# Reworking a minibinder for the Spiruromorpha MADF domain-containing protein, trial by trial

The target is the MADF domain-containing protein from Spiruromorpha, and the binder is an 80-residue minibinder.

Target sequence: MSSETMVWTDAMREILIKSVQRQECIWNFSNVDYRNATKKRQIFWEIAQEMSEMFGLALKGTHTSRQWQHLRDQYRRAKRRMELSTVQIKPWRFMHMLKFTDATDLAEANDPM

Starting binder sequence: SEEEEEEEERERLRREYRYESTYYLEDELDDARYNLEMLEEDAEESGEPPSEQTRRAMMALRIMISVLREMLRERARAAQ

Here is the predicted structure of the unmutated complex.
């Protein structure tokens, strides 16, 4: 009961990103299961179970899928900032971890569920 | 006092963020607001008052949001 607080920390975000990276159908438009909503929901539920054990929390599949969408939104904004800046700016702290989502029109291919 | 402790926390946060870019502050604000929204939605779904741990997390997030908004407003004014 005391583990009900769902405050996402950077450590949790890193684990989520790495877990999603291992599940190609979540982020790769060319994966045969990319459009398989049922499989994607199962994957996010499994990630939630693993992270709940790791961090002592009670995460649901919707918590992990929504946080993933939040990270993707931040990544797209960070990329745009870098592209539009006329000076060198410090990358967003997860910029390099999310580069695997760049393949072939990734923003278009990762349409939010 | 509790008010003095909150003011000390606000000053600590301002020191933490002082030399970070405006973009960094905007991203931190986004994360803090997102976390607070999640806690508020979970509490509403349960129909029960939030636990003490959850209330403390909400208060910490509100303080952080307040500080970040103040700092961003200050930077916007300075840029004019």
């Amino acid at each position: 009961m005391s583990s009900e607080t769902m405050v996402w920390t950077d450590a949790m975000r890193e684990i989520l990103i790495k877990s999603v990276q291992r599940q190609e159908c979540i982020w790769n438009f060319s994966n045969v299961d990319y459009r398989n909503a049922t499989k994607k929901r199962q994957i996010f539920w499994e990630i939630a179970q693993e992270m709940s054990e790791m961090f002592g929390l009670a995460l649901k599949g919707t918590h992990t899928s929504r946080q993933w969408q939040h990270l993707r939104d931040q990544y797209r904004r960070a990329k745009r900032r870098m592209e539009l800046s006329t000076v060198q700016i410090k990358p967003w702290r997860f910029m390099h971890m999310l580069k695997f989502t760049d393949a072939t029109d990734l923003a278009e291919a990762n349409d939010p569920m | 006092s509790e008010e003095e402790e909150e003011e000390e926390e606000r000053e600590r946060l301002r020191r933490e963020y002082r030399y970070e870019s405006t973009y960094y502050l905007e991203d931190e604000l986004d994360d803090a607001r997102y976390n607070l929204e999640m806690l508020e939605e979970d509490a509403e779904e349960s129909g029960e008052p939030p636990s003490e741990q959850t209330r403390r997390a909400m208060m910490a997030l509100r303080i952080m949001i307040s500080v970040l908004r103040e700092m961003l407003r200050e930077r916007a004014r300075a840029a004019q």

Every structure and every binding outcome below came from computation; nothing was measured at the bench.

## Helix 2 against Trp92 and the Thr5 loop

The first trial made the replacement D27P. Asp27 sits on the binder's helix 2, where it formed a salt bridge with the target's Arg81 and lay against Trp92. The D27P variant, set against the working design, was predicted to be a weaker binder of the target. The model gave no reliable placement for Pro27, so its new contacts can't be read. A likely reason is that proline fits poorly inside a helix and also lacks the negative charge that faced Arg81. The starting design stayed as the working design.

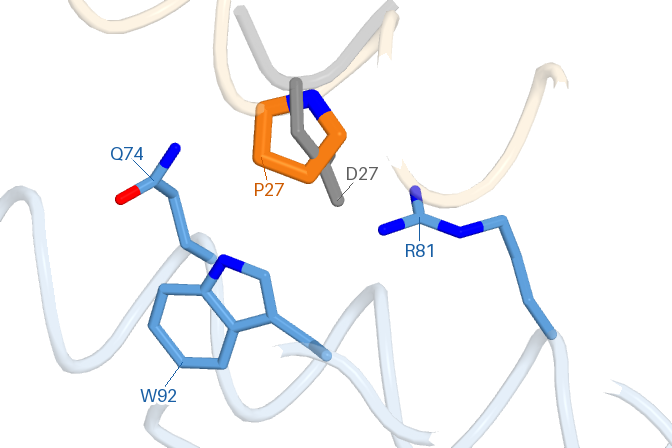
Close-up of D27P with the old side chain in gray, the new one in orange, and the target's Gln74, Arg81 and Trp92 in blue. Throughout, dashed lines are the polar contacts of just the one model drawn; the description keeps to bonds found in a majority of the models.

The second trial was L39Y, further along helix 2. Leu39 rested against Thr5 in the target's N-terminal loop. Under L39Y, the interface with the target was predicted to become weaker. Tyr39 had no dependable position in the model either. The larger, partly polar side chain was probably a poor match for a spot that had held a compact, greasy one. Leu39 was kept.

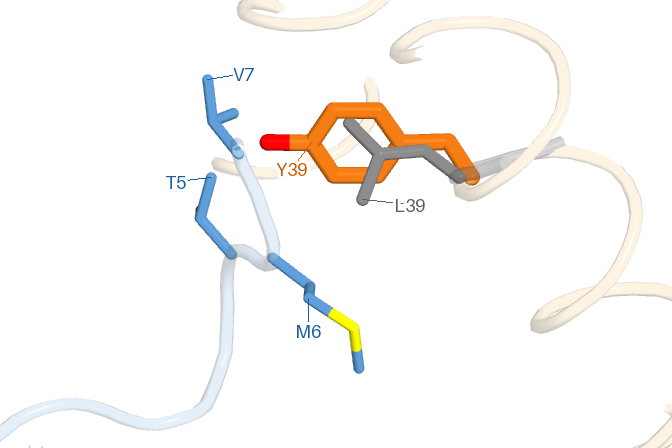
Close-up of L39Y with the target's Thr5, Met6 and Val7.

The third trial paired L39V with Q53R. Leu39 and Gln53, the latter on helix 3, both touched the target's Thr5. The double variant was set against the working design, and its predicted binding to the target was indistinguishable. Val39 moved its contact to Met6, Arg53 found no lasting partner on the target, and the binder's Asp30 gained a hydrogen bond to His70. Valine is still nonpolar and compact, which may be why position 39 put up with it, though the pairing with Q53R leaves some doubt. Neither replacement was carried forward.

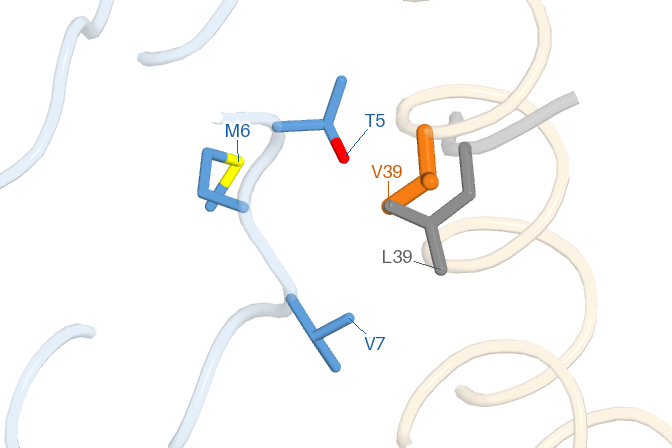
Close-up of L39V with the target's Thr5, Met6 and Val7.

The fourth trial returned to the same leucine with L39K, again starting from the contact between Leu39 and the target's Thr5. L39K likely disfavored complex formation, according to the prediction. Lys39 could not be placed with confidence. The plausible cause is a charged side chain where a nonpolar one had been. The working design was unchanged.

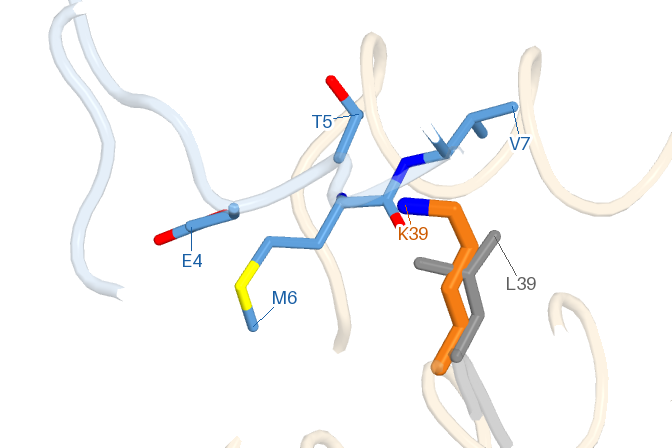
Close-up of L39K with the target's Glu4, Thr5, Met6 and Val7.

## The center of helix 2, facing His70 and His63

The fifth trial was Y34F. Tyr34, midway along helix 2, lay against the target's Gln67 and His70, and its side chain hydrogen-bonded to the backbone of Arg66 and Gln67. The Y34F variant, set against the working design, was predicted to be a far stronger binder of the target. Phe34 gave up those hydrogen bonds but stayed in contact with Arg66, Gln67 and His70, while the binder's Asp42 now also lay against His63. The inference is that a purely nonpolar side chain suits this spot better than one carrying a hydroxyl. Y34F went into the working design.

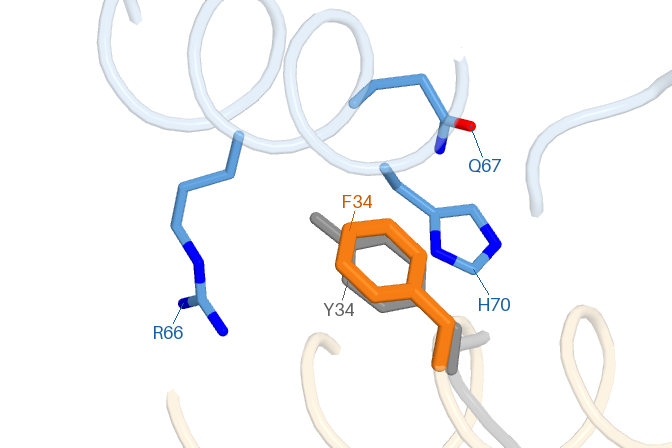
Close-up of Y34F with the target's Arg66, Gln67 and His70.

The sixth trial combined E28Q and E45Q, both on helix 2. Glu28 had a salt bridge with the target's Arg93, and Glu45 had one with Lys60. Under E28Q and E45Q, the interface with the target was predicted to become neither stronger nor weaker. Both glutamines kept only faint contact with those residues, and the binder's Asn35 picked up a contact with Trp8. The two charge pairs probably contributed little to the predicted binding. The glutamates stayed.

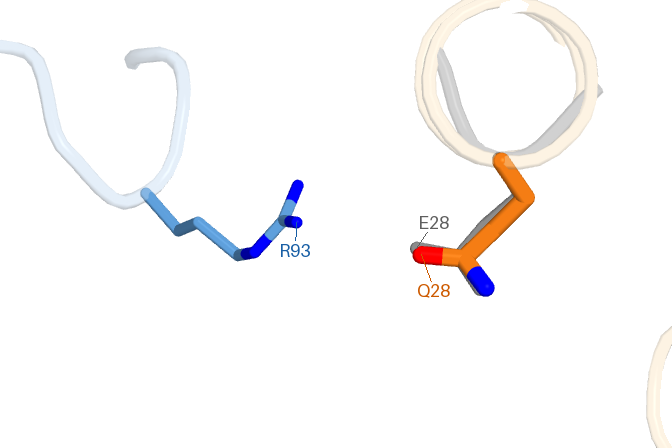
Close-up of E28Q with the target's Arg93.

The seventh trial was D42M. Asp42, on helix 2, both touched the target's His63 and hydrogen-bonded to it. The D42M variant was set against the working design, and its predicted binding to the target was inferior. Met42 turned to Met6 instead, and the binder's Leu39 gained a contact with Val7. These extra nonpolar contacts apparently did not make up for the lost polar partner of His63. Asp42 was retained.

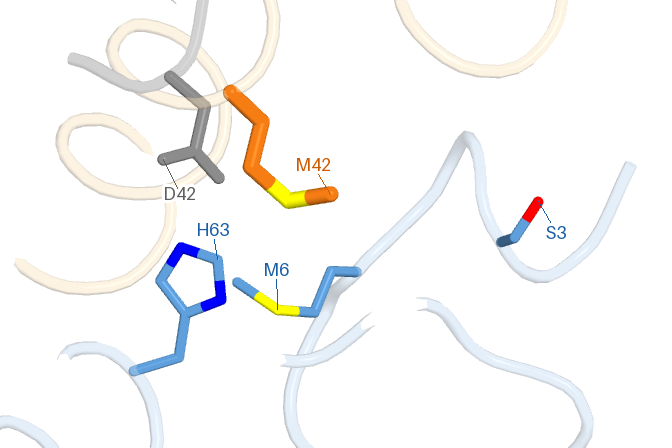
Close-up of D42M with the target's Ser3, Met6 and His63.

The eighth trial joined E8A, on helix 1, with Q53A, on helix 3. Glu8 had no lasting contact with the target, while Gln53 lay against Thr5. E8A and Q53A together likely left complex formation unaffected, by the model's estimate. Ala8 still met nothing, Ala53 only grazed Ser3 and Thr5, and the hydrogen bond from the binder's Thr54 to Thr5 disappeared. This suggests that Gln53 added little. Neither alanine was adopted.

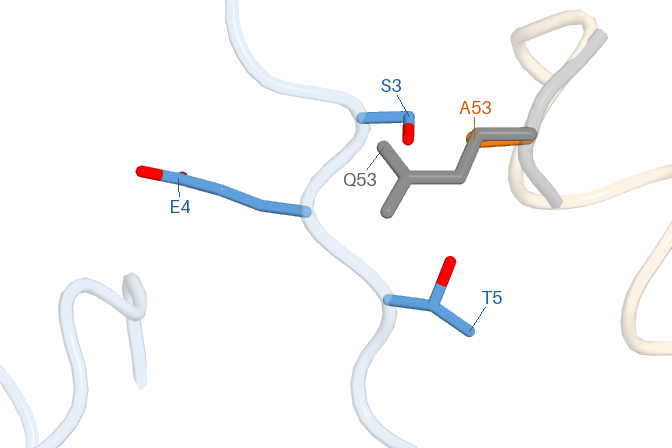
Close-up of Q53A with the target's Ser3, Glu4 and Thr5.

The ninth trial was F34V, at the position already changed from tyrosine. Phe34 was in contact with the target's Arg66, Gln67 and His70. The F34V variant, set against the working design, was predicted to be a far stronger binder of the target. Val34 itself touched only His70, but neighboring binder residues gained contacts: Asp31 with Arg13, Asn35 with Trp8, and Met38 with Met6. Salt bridges from Glu28 to Arg93 and from Asp31 to Arg13 were lost. Perhaps the smaller nonpolar side chain let the neighbors settle closer. F34V replaced phenylalanine in the working design.

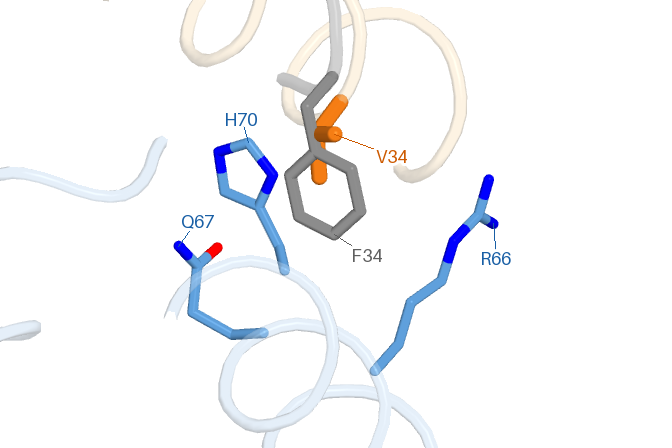
Close-up of F34V with the target's Arg66, Gln67 and His70.

## The Arg66 and Thr5 contacts

The tenth trial paired E41Y with T54G. Glu41, on helix 2, formed a salt bridge with the target's Arg66. Thr54, on helix 3, hydrogen-bonded to Thr5 through both its side chain and its backbone. Under E41Y and T54G, the interface with the target was predicted to become far weaker. Tyr41 had no lasting contact, Gly54 only skimmed Glu4 and Thr5, and the binder's Met38 swapped Met6 for Gln67. Losing a charge partner and a hydrogen-bonding side chain could both matter, but the pair can't be separated. Both original residues stayed.

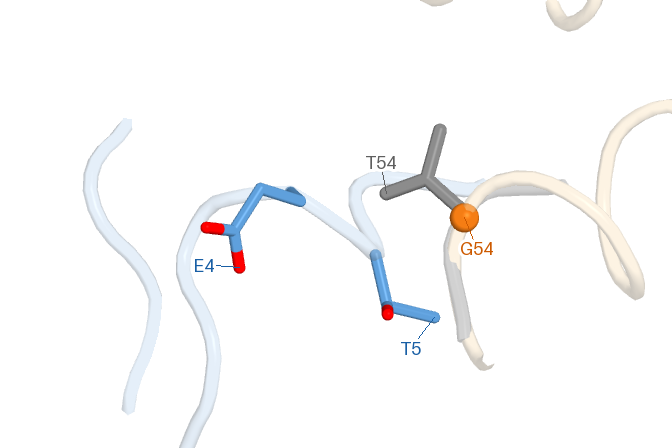
Close-up of T54G with the target's Glu4 and Thr5.

The eleventh trial was L39M. In the working design, Leu39 lay against the target's Thr5 and Met6. The L39M variant was set against the working design, and its predicted binding to the target was inferior. Met39 kept Thr5 and exchanged Met6 for Val7. Both side chains are nonpolar, so the contacts alone don't explain the loss. Leu39 remained.

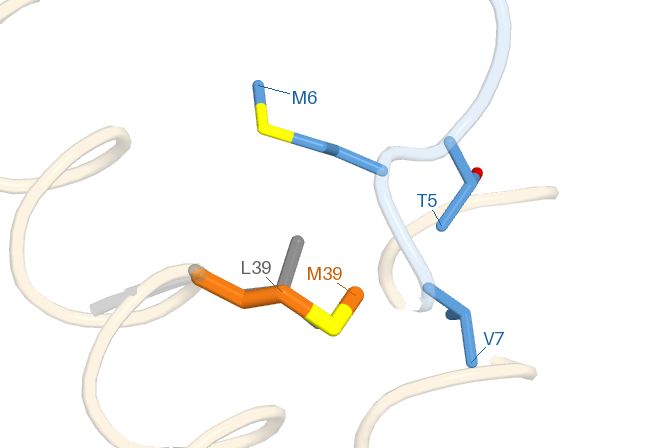
Close-up of L39M with the target's Thr5, Met6 and Val7.

## The polar patch around Arg13 and Trp8

The twelfth trial combined D31E and D42R on helix 2. Asp31 touched the target's Arg13, hydrogen-bonded to His70 and Gln74, and formed a salt bridge with Arg93, although it also sat near the like-charged Asp10. Asp42 touched and hydrogen-bonded to His63. D31E with D42R likely disfavored complex formation, and by a wide predicted margin. Neither new side chain had a trustworthy position. Reversing the charge beside His63 may have hurt, but the longer Glu31 could be just as responsible. The working design kept both aspartates.

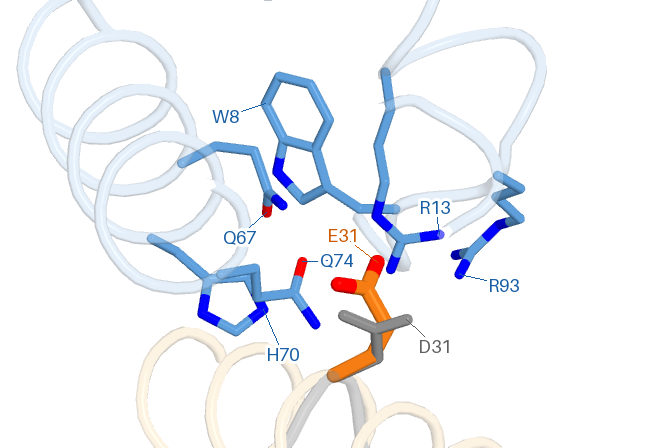
Close-up of D31E, with the variant laid onto the earlier design's pose, and the target's Trp8, Arg13, Gln67, His70, Gln74 and Arg93.

The thirteenth trial was N35V. Asn35, on helix 2, lay against the target's Val7 and Trp8, and its side chain hydrogen-bonded to the backbone of Trp8. The N35V variant, set against the working design, was predicted to be a far weaker binder of the target. Val35 could not be placed reliably. The probable reason is that valine's side chain cannot form that hydrogen bond. Asn35 was kept.

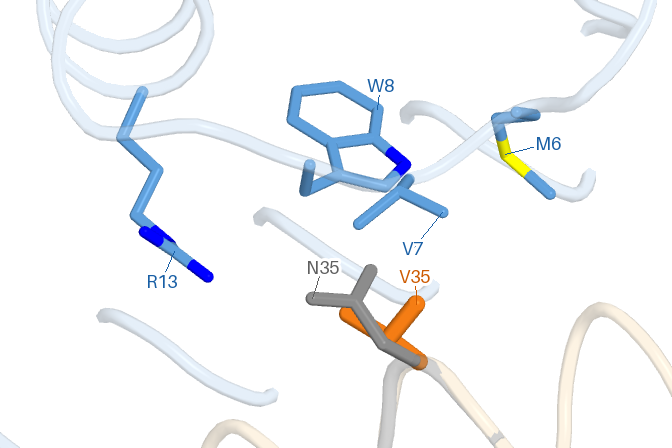
Close-up of N35V, with the variant laid onto the earlier design's pose, and the target's Met6, Val7, Trp8 and Arg13.

The fourteenth trial paired S21D with D31N. Ser21, in a loop, had no lasting contact with the target. Asp31 still had the contacts described in the twelfth trial, including its closeness to Asp10. Under S21D and D31N, the interface with the target was predicted to become stronger. Asn31 kept Arg13 and the hydrogen bonds to His70 and Gln74 but lost the salt bridge with Arg93; Asp21 came only marginally near Lys90, and the binder's Glu28 now sat close to Asp10. Removing the negative charge of residue 31 beside Asp10 may have helped, though S21D could share the credit. Both replacements joined the working design.

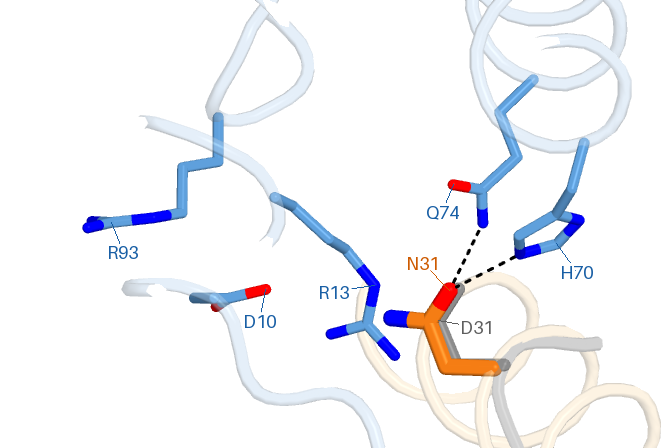
Close-up of D31N with the target's Asp10, Arg13, His70, Gln74 and Arg93.

## The far end of helix 2 and the loop after it

The fifteenth trial combined D42E and E45F. Asp42 touched and hydrogen-bonded to the target's His63, and Glu45 formed a salt bridge with Lys60. The double variant was set against the working design, and its predicted binding to the target was indistinguishable. Glu42 kept the hydrogen bond to His63, while Phe45 had no lasting contact. Keeping an acidic partner for His63 probably mattered more than the salt bridge with Lys60. Neither replacement was taken up.

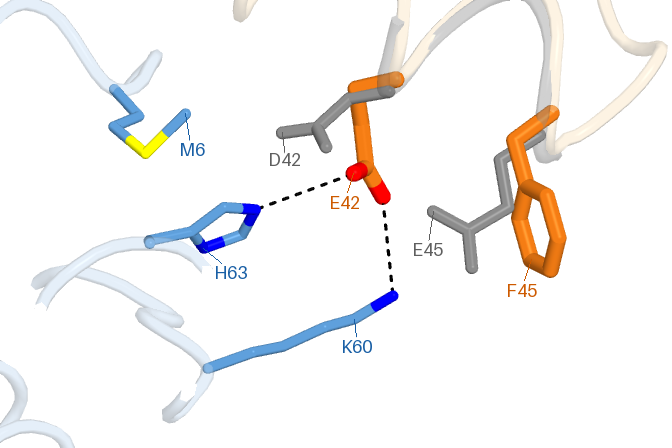
Close-up of D42E and E45F with the target's Met6, Lys60 and His63.

The sixteenth trial was S51R, in the loop between helices 2 and 3. Ser51 made only slight contact with the target's Thr5. S51R likely left complex formation unaffected, as far as the prediction could tell. Arg51 hydrogen-bonded to Ser2 and to the backbone of Ser3, and the binder's Thr54 came to rest against Thr5. Why these added contacts brought no gain is not clear from the model. Ser51 stayed.

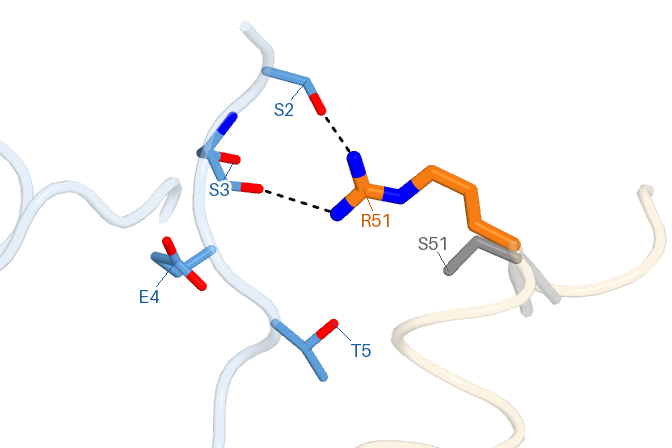
Close-up of S51R with the target's Ser2, Ser3, Glu4 and Thr5.

The best design overall was therefore the one from the fourteenth trial, carrying S21D, D31N and valine in place of the original Tyr34. It was predicted to bind far more strongly than the starting design.

Final binder sequence: SEEEEEEEERERLRREYRYEDTYYLEDELDNARVNLEMLEEDAEESGEPPSEQTRRAMMALRIMISVLREMLRERARAAQ

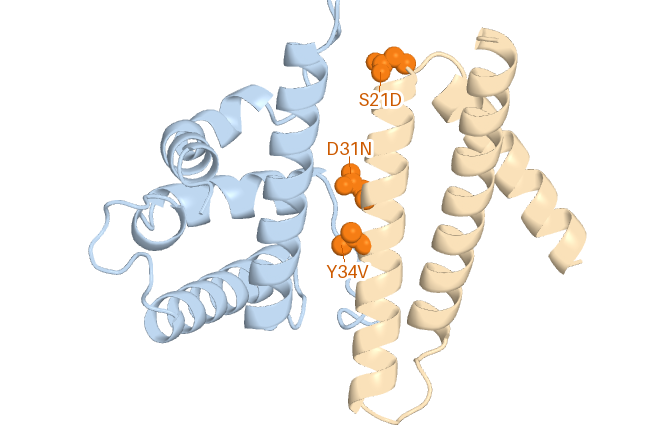
The whole final complex, with the target in pale blue, the binder in pale orange, and the side chains that differ from the start as orange spheres.

## What this target wants from a binder

The predictions favor a binder helix whose center is small and nonpolar and whose surroundings are polar in specific places. At position 34, facing the target's His70, valine was favored over phenylalanine, and phenylalanine over tyrosine. Position 35 calls for a side chain that can hydrogen-bond to the backbone of Trp8; asparagine did so, and valine was heavily disfavored.

Position 31 needs a polar side chain that reaches His70 and Gln74. Neutral asparagine looked better than aspartate near Asp10, with the caution that it arrived together with S21D. Position 42 favors an acidic residue beside His63: glutamate was tolerated in a pair, methionine was worse, and arginine fared badly alongside D31E.

Position 39, against Thr5 and Met6, is best left as leucine. Valine passed in a pair, while tyrosine, lysine and methionine all lost ground. Proline should be avoided at position 27, where aspartate meets Arg81 and Trp92. Glu41 and Thr54 are safer kept, since changing both was costly, though which one mattered more is unknown.

Positions 8, 28, 45, 51 and 53 looked forgiving in the replacements tried, most of them tested in pairs. New contacts there did not by themselves bring stronger predicted binding.